Engineer: The target is an oxidoreductase from the Terrabacteria group.

Target sequence: MARPTLYDAAGGAPAMLALAADFHARCLADPILEHPFSHTGNPEHVQRLADYWGEVLGGPPVFSAHAGGHSAMLRVHAGQGGDHALSTRFAEVFDEAVVATLPADPALRAALHDYMLAAVAEVDTYMPPSAVVPENARMPHWSWR

Starting minibinder: SKQEKKLRMARKMVELLEEEGHPAFDELIRVLREAIARGRIDEETMRRLERLNRRLERMPGVGDLVFLIFSAFYFYAGS

Structure prediction before any mutation:
């Protein structure tokens, strides 16, 4: 029997949506993240987070099918000079949302924590003003490590 | 400064939107270029950008890039 993806182990699309919704609510309540996340939200913002994380974890490729894909995501962050307070809180809130919404499986939780550290590190790679984002950056796909 | 960060993001937004080339972005690009030419994103410009964001983010095929661009604008340029 094929090993389930992190997406399947987490609970598939409903779990991704629950994770994204909980994450978004925590961001709105967080003193550091509240301001960036308070602008013109709609239910589709939560769904876009769910789609992105779903694809990363082995779910359907709904994010990468859109114009710009992963390169556009990296390019909007590029050259900003780094703000560790925002990225640190982002990663901490992600971990809290995982604990609140996904199965109590230590291996699953560790894999998602490691993903988030790698995701922050990838964005940090492009923070210097001289950094160049590849035109067709590959969408990250995270698996059991 | 805040204005320098806003203008830097505005120039980046124009680059990404023009590269995509979708006609739905024409008004957004125009508003951004006018602000860049003035050297300032004032309150009126912010209100126009907010209205464009709300309209465009819900459009199929267009909304995902608009979401990325405006999320980054608010994240890095502050408010």
């Amino acid at each position: 029997m094929a090993r389930p993806t992190l997406y399947d182990a987490a609970g598939g699309a409903p779990a991704m949506l629950a994770l994204a919704a909980d994450f978004h609510a925590r961001c709105l309540a967080d003193p550091i993240l509240e301001h960036p996340f308070s602008h013109t939200g709609n239910p589709e913002h939560v769904q876009r987070l769910a789609d992105y994380w779903g694809e990363v974890l082995g779910g359907p490729p709904v994010f990468s099918a859109h114009a710009g894909g992963h390169s556009a995501m990296l390019r909007v962050h590029a050259g900003q000079g780094g703000d560790h307070a925002l990225s640190t809180r982002f990663a901490e809130v992600f971990d809290e949302a995982v604990v609140a919404t996904l199965p109590a499986d230590p291996a699953l939780r560790a894999a998602l924590h490691d993903y988030m550290l790698a995701a922050v590190a990838e964005v940090d790679t492009y923070m210097p003003p001289s950094a160049v984002v590849p035109e067709n950056a590959r969408m990250p796909h995270w698996s059991w490590r | 400064s805040k204005q320098e960060k806003k203008l830097r993001m505005a120039r980046k937004m124009v680059e990404l939107l023009e590269e995509e080339g979708h006609p739905a972005f024409d008004e957004l690009i125009r508003v951004l270029r006018e602000a860049i030419a003035r050297g300032r994103i004032d309150e009126e410009t912010m209100r126009r950008l907010e209205r464009l964001n709300r309209r465009l983010e819900r459009m199929p095929g267009v909304g995902d890039l608009v979401f990325l661009i405006f999320s980054a604008f608010y994240f890095y340029a502050g408010s």

Analyst: All structures and binding effects here are model predictions, and experiments could show something different.

Engineer: The first candidate is D64E, in binder helix 4. Asp64 forms a salt bridge with target Arg48 and both hydrogen-bonds to and rests against target His66. What does a longer acid do?

Analyst: It is predicted to be tolerated, with no gain, so the starting design stays the baseline. Glu64 still touches His66 but loses both polar interactions, which suggests they contribute little.

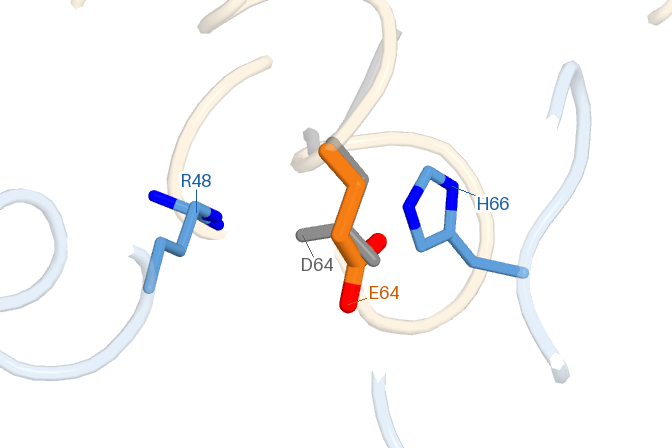
D64E beside target Arg48 and His66, with the old side chain gray, the new one orange and target residues blue. Only one of the repeated predictions is pictured each time, with dashes for its possible hydrogen bonds; the text goes by what most predictions agree on, which may be fewer bonds.

Engineer: What about E20F+F75W? Binder Glu20, in helix 1, grazes target Ala67 and Gly68, while Phe75, in helix 4, lies against target Pro36 and Leu86.

Analyst: Predicted binding is stronger, and both mutations enter the baseline. Phe20 has no consistent partner, whereas Trp75 keeps the old contacts and adds target Leu33, Phe37 and Phe90. The larger ring probably fills this hydrophobic pocket better, though the pair doesn't isolate either mutation.

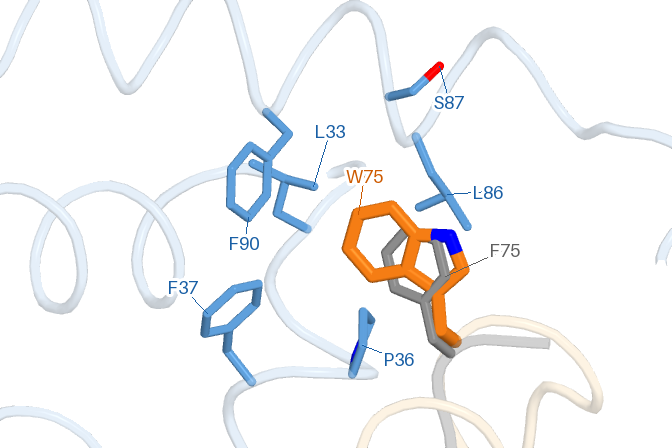
F75W among target Leu33, Pro36, Phe37, Leu86 and Phe90.

Engineer: Next is F25Y+E57S. Phe25, in helix 2, has no stable target contact. Glu57, in helix 3, hydrogen-bonds to target Asn42 and, through its backbone, to Arg48.

Analyst: The pair is computed to be favorable and is carried forward. Tyr25 stays out of contact, Ser57 keeps only the backbone bond, and binder Phe20 now meets target Gly68. These contacts don't explain the gain or show which mutation supplies it.

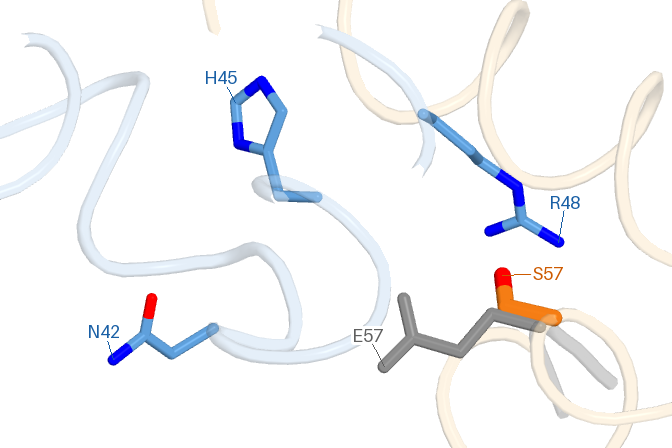
E57S with target Asn42, His45 and Arg48.

Engineer: How does D64I fare? It puts a hydrophobic side chain where the aspartate bonds to target Arg48 and His66.

Analyst: Predicted binding is about the same, so Asp64 stays. Ile64 sits against target Arg48, Phe63 and His66, and binder Leu68 also reaches Phe63. Nonpolar contact may make up for the lost polar bonds.

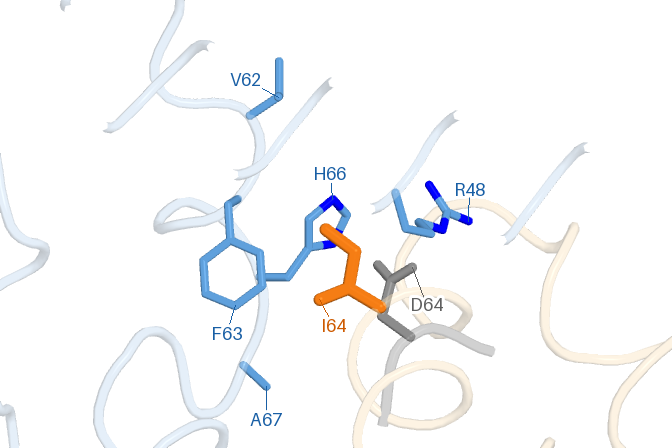
D64I near target Arg48, Phe63 and His66.

Engineer: And W75L? The baseline's tryptophan touches target Leu33, Pro36, Phe37, Leu86 and Phe90.

Analyst: The modelled interaction gets weaker, and Trp75 is retained. Leu75 reaches only Pro36 and Leu86. Leucine is hydrophobic too, but it appears too small to span this pocket.

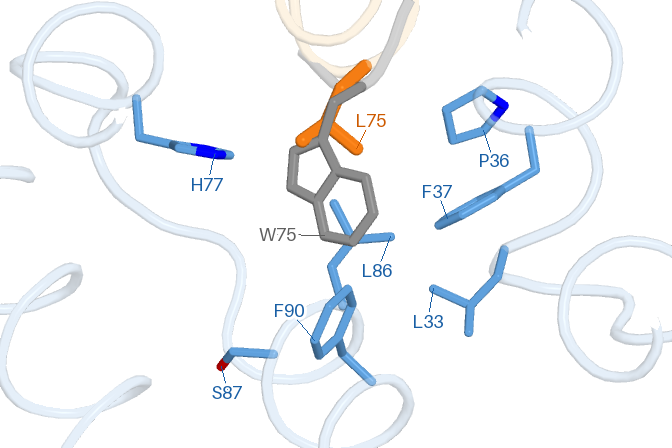
W75L surrounded by target Leu33, Pro36, Phe37, Leu86 and Phe90.

Engineer: L16I+W75F changes that same pocket tryptophan along with Leu16, which leans on target Arg75 from helix 1. What happens?

Analyst: This is predicted to be severely damaging and is dropped. The binder can't be placed reliably, so there are no new contacts to read. A smaller ring may underfill the pocket while isoleucine disturbs the fit of helix 1, but their shares can't be separated here.

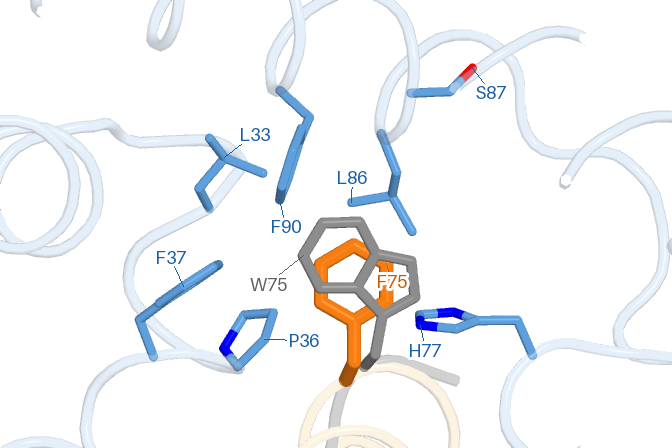
W75F with target Leu33, Pro36, Phe37, Leu86 and Phe90.

Engineer: Y74Q+Y76L replaces the tyrosines on either side of Trp75. Tyr74 touches target Pro36 and His39. Tyr76 hydrogen-bonds to target His77 and nestles against it, Gln80 and Met127.

Analyst: Predicted binding is far weaker, and both tyrosines stay. No dependable binding arrangement emerges. Removing both rings and their hydroxyls plausibly strips much of the binding surface from this end of helix 4, though either mutation could dominate.

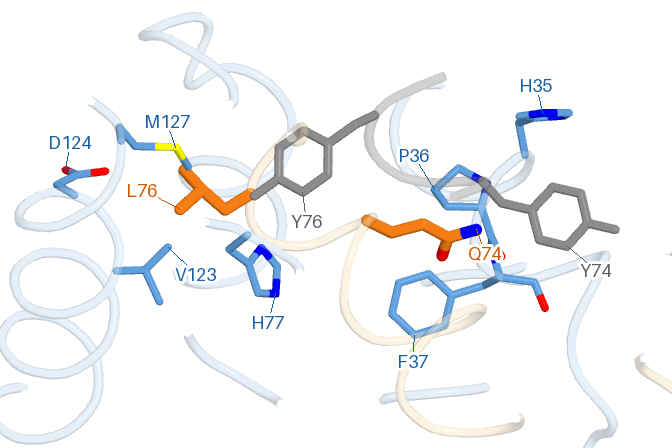
Y74Q+Y76L laid onto the earlier design's pose, with target His35, Pro36, Phe37, His77 and Met127.

Engineer: What about E50N, in helix 3, where the glutamate hydrogen-bonds to target His39?

Analyst: The modelled interaction is essentially unchanged, and the baseline keeps Glu50. Asn50 makes no lasting contact with the target, so that hydrogen bond seems dispensable.

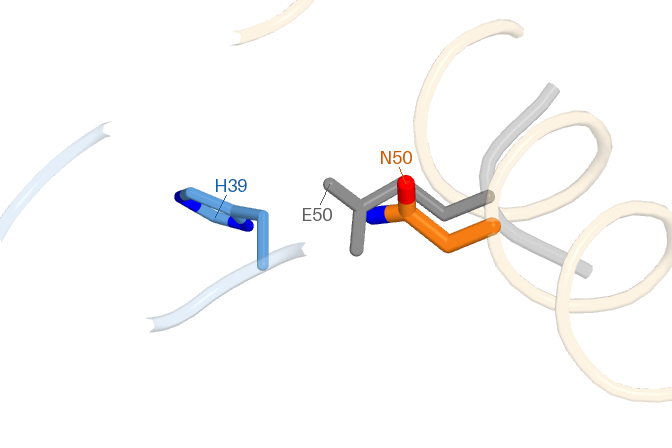
E50N next to target His39.

Engineer: D64Y puts an aromatic ring in place of the aspartate that pairs with target Arg48 and His66. How does it compare?

Analyst: It is predicted to be tolerated, without enough difference to replace the baseline. Tyr64 contacts target Arg48, Asp51, Phe63, His66 and Ala67 and hydrogen-bonds to Asp51. Binder Phe67 gains target Leu49 and Phe63, and binder Leu68 gains Phe63 as well. Additional contacts around this position apparently need not mean stronger predicted binding.

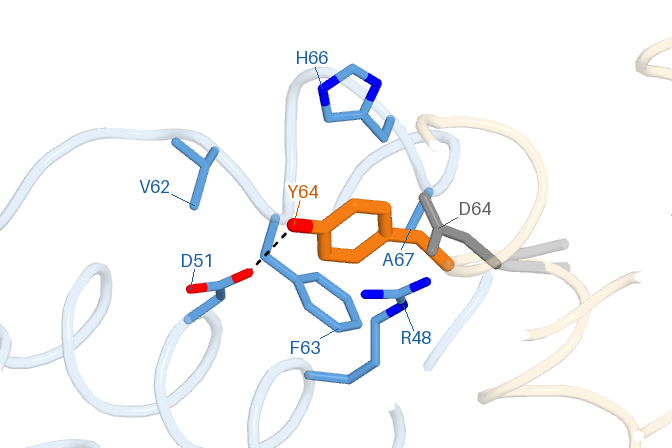
D64Y alongside target Arg48, Asp51, Phe63, His66 and Ala67.

Engineer: Y76F removes only the hydroxyl from the tyrosine that bonds to target His77 and touches Gln80 and Met127. What is the effect?

Analyst: It is computed to be unfavorable, so Tyr76 remains. Phe76 keeps the same neighbors but loses the hydrogen bond. Elsewhere, binder Trp75 loses target Phe37, while binder Leu16 gains target Val76. The hydroxyl probably matters through its bond to His77, and may also help seat the adjacent tryptophan.

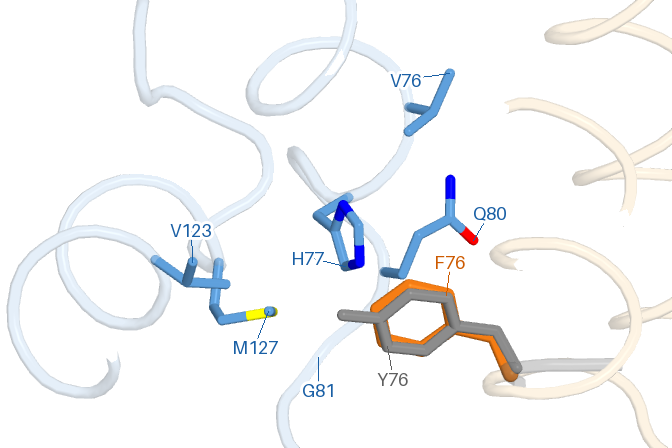
Y76F facing target His77, Gln80 and Met127.

Engineer: And W75Y, exchanging the indole that lies among target Leu33, Pro36, Phe37, Leu86 and Phe90 for a phenol?

Analyst: Predicted binding is weaker, and the mutation is set aside. Tyr75 hydrogen-bonds to the backbone of target Ser87 but keeps only Pro36 and Leu86 from the old contacts. As with leucine, the pocket looks underfilled, and the new bond doesn't seem to compensate.

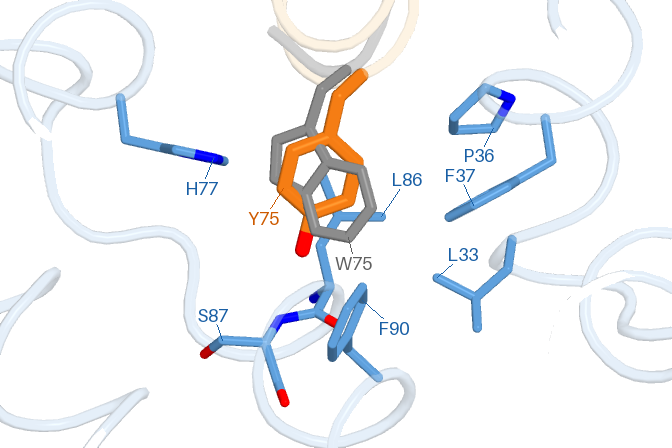
W75Y with target Leu33, Pro36, Phe37, Leu86, Ser87 and Phe90.

Engineer: I69V trims a helix 4 isoleucine that only brushes target Val76. What comes of that?

Analyst: It is predicted to be advantageous and joins the baseline. Val69 makes the same marginal contact, so the interface offers no clear explanation.

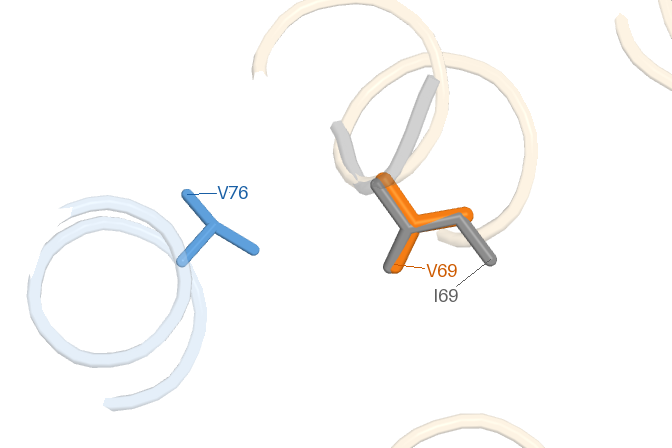
I69V near target Val76.

Engineer: Next is E50L+Y76L. In this baseline, Glu50 just skims target His39, while Tyr76 still bonds to target His77 and touches Gln80 and Met127.

Analyst: The modelled interaction gets much weaker, and neither mutation is kept. The binder's placement is too uncertain to describe contacts. Position 76 is the likelier cause, since Glu50 could become asparagine without penalty whereas even Y76F weakens predicted binding, but neither leucine is tested alone.

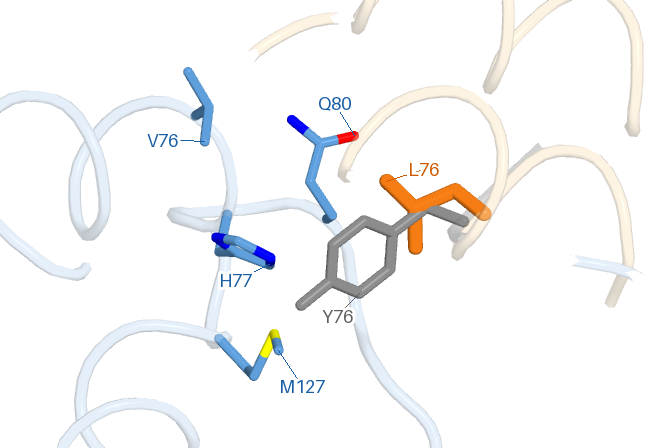
Y76L with target Val76, His77, Gln80 and Met127.

Engineer: What about L68V? From helix 4, Leu68 covers target Ala72, Met73 and Val76.

Analyst: That mutation is predicted to be damaging, so Leu68 stays. Val68 keeps Ala72 and Met73, but both it and binder Lys12 lose Val76. Hydrogen bonds appear from binder Glu50 to target His39 and from the binder's Gly78 backbone to target His35. They apparently can't offset valine's shorter reach across this nonpolar patch.

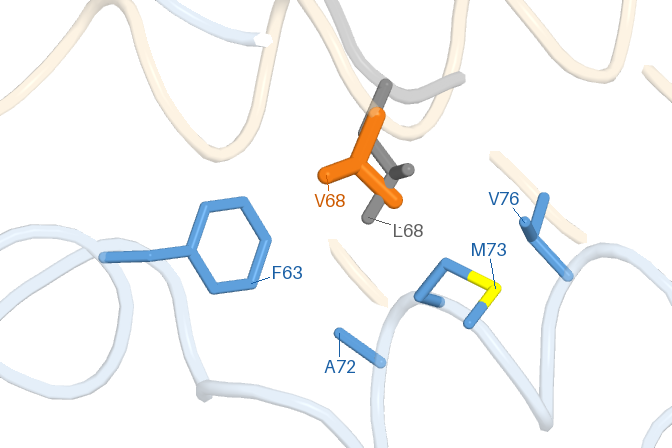
L68V opposite target Phe63, Ala72, Met73 and Val76.

Engineer: How does L16I do by itself, replacing the leucine that rests on target Arg75?

Analyst: Weaker binding is predicted, and the baseline keeps Leu16. Ile16 touches target Arg75 and Val76, but binder Glu19 comes close to the like-charged target Glu135, and binder Arg58 no longer lies against target Glu44. Branching next to the backbone may shift the binder into a poorer fit.

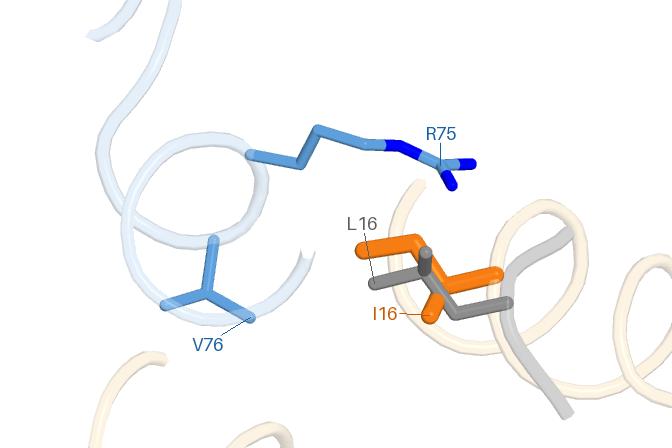
L16I beside target Arg75 and Val76.

Engineer: N53D adds a negative charge in helix 3, where the asparagine has only a glancing contact with target His39. What follows?

Analyst: The modelled interaction gets stronger, making this the new baseline. Asp53 hydrogen-bonds to target Asn42 and His45 and sits against the latter. Binder Lys2 gains a salt bridge to target Glu34, and binder Ser57 and Phe67 reach target Glu44 and Leu49, respectively. In exchange, binder Arg58 loses its salt bridge to Glu44, and binder Tyr74 and Ser79 let go of target His39 and His35. A short carboxylate probably suits the hydrogen-bond donors on Asn42 and His45.

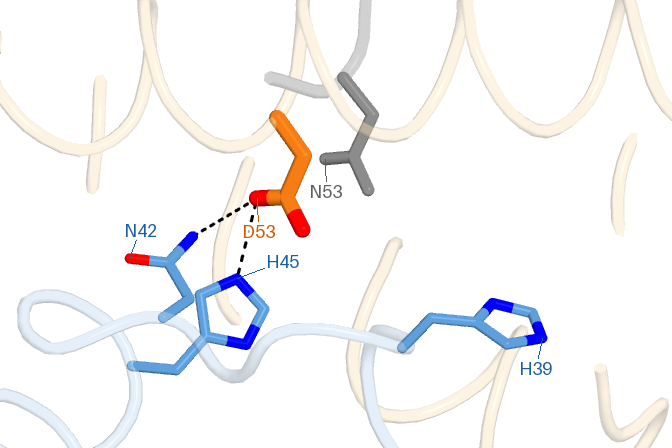
N53D with target His39, Asn42 and His45.

Engineer: G63D+D64A moves an acid one place along helix 4. Gly63 hardly reaches target Arg48, while Asp64 forms a salt bridge with it and touches target His66 and Ala67.

Analyst: The pair is computed to be highly unfavorable and is discarded. Asp63 takes over the salt bridge, and Ala64 keeps only His66. Binder Lys2 loses its bridge to target Glu34, Ser57 its backbone bond to target Arg48, and Leu68 its contact with target Val76. Since position 64 accepts other replacements, crowding at the former glycine is plausible, though alanine alone is untested.

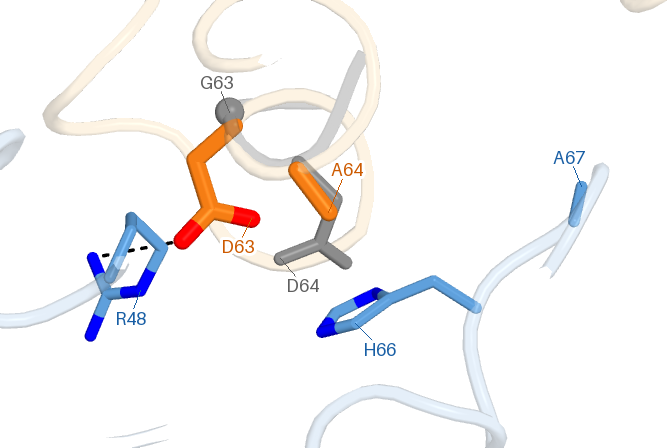
G63D+D64A near target Arg48, His66 and Ala67.

Engineer: And D53A, taking away the carboxylate that bonds to target Asn42 and His45?

Analyst: Predicted binding is much weaker, so Asp53 stays. Ala53 touches only target Phe37, and the contacts that binder Lys2, Ser57 and Phe67 gained with the aspartate disappear. This suggests that its hydrogen bonds help position the wider interface.

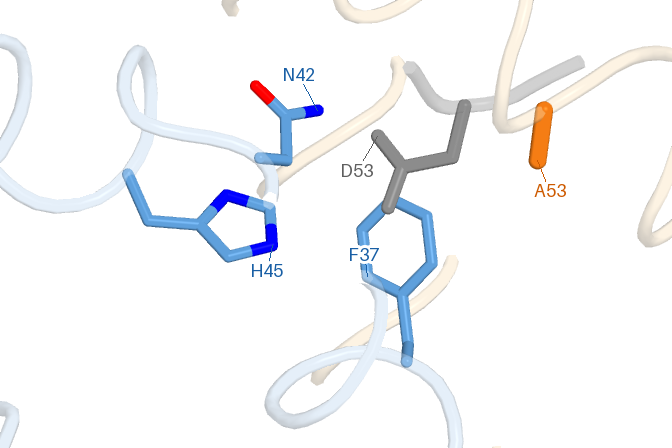
D53A with target Phe37, Asn42 and His45.

Engineer: L16V+D53E shortens the leucine on target Arg75 and lengthens the acid bonded to target Asn42 and His45. How does that candidate fare?

Analyst: It is predicted to be strongly damaging, and the baseline stands. Val16 moves to target Val76, while Glu53 loses the hydrogen bonds and merely grazes target His39 and Thr40. Binder Tyr74 gains those same residues, but binder Lys2, Ser57 and Leu68 lose target Glu34, Glu44 and Val76, respectively. Glutamate may be too long for the site, and valine branches as isoleucine does, so both could contribute.

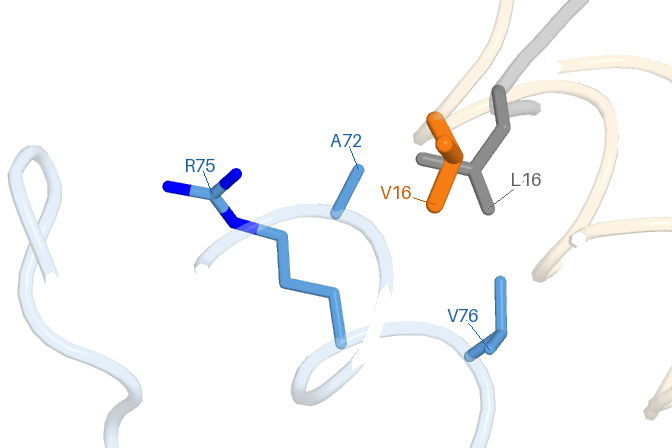
L16V alongside target Ala72, Arg75 and Val76.

Engineer: Which design comes out best overall?

Analyst: The one carrying E20F+F25Y+N53D+E57S+I69V+F75W. Its predicted binding is far stronger than the starting design's, and its interface is modelled with confidence.

Final sequence: SKQEKKLRMARKMVELLEEFGHPAYDELIRVLREAIARGRIDEETMRRLERLDRRLSRMPGVGDLVFLVFSAFYWYAGS

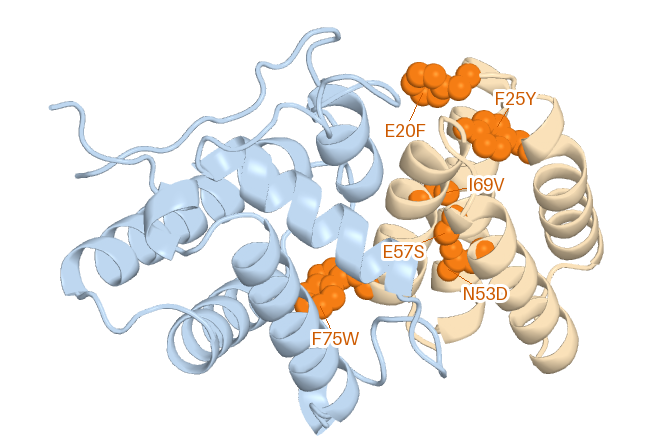
The whole final complex, with the target pale blue, the binder pale orange and side chains that differ from the start as orange spheres.

Engineer: So what does this target want from a binder?

Analyst: The predictions favor an aromatic and nonpolar face on binder helix 4. That means tryptophan at 75 for the pocket around target Leu33, Pro36, Leu86 and Phe90, tyrosine at 76 for its hydrogen bond to target His77, and leucine at 68 to span target Ala72, Met73 and Val76. In support, they favor aspartate at 53 facing target Asn42 and His45, and leucine at 16 against target Arg75. Valine is preferred to isoleucine at 69 for unclear reasons, while the individual value of binder Phe20, Tyr25 and Ser57 is unresolved.

Binder position 64 accepts glutamate, isoleucine or tyrosine, and 50 accepts asparagine, all without predicted gain. The predictions argue against smaller side chains at 75 or 68, losing the hydroxyl at 76, isoleucine at 16 and alanine at 53. Binder Gly63 and Tyr74 are also safer left alone, although the evidence there comes only from paired mutations.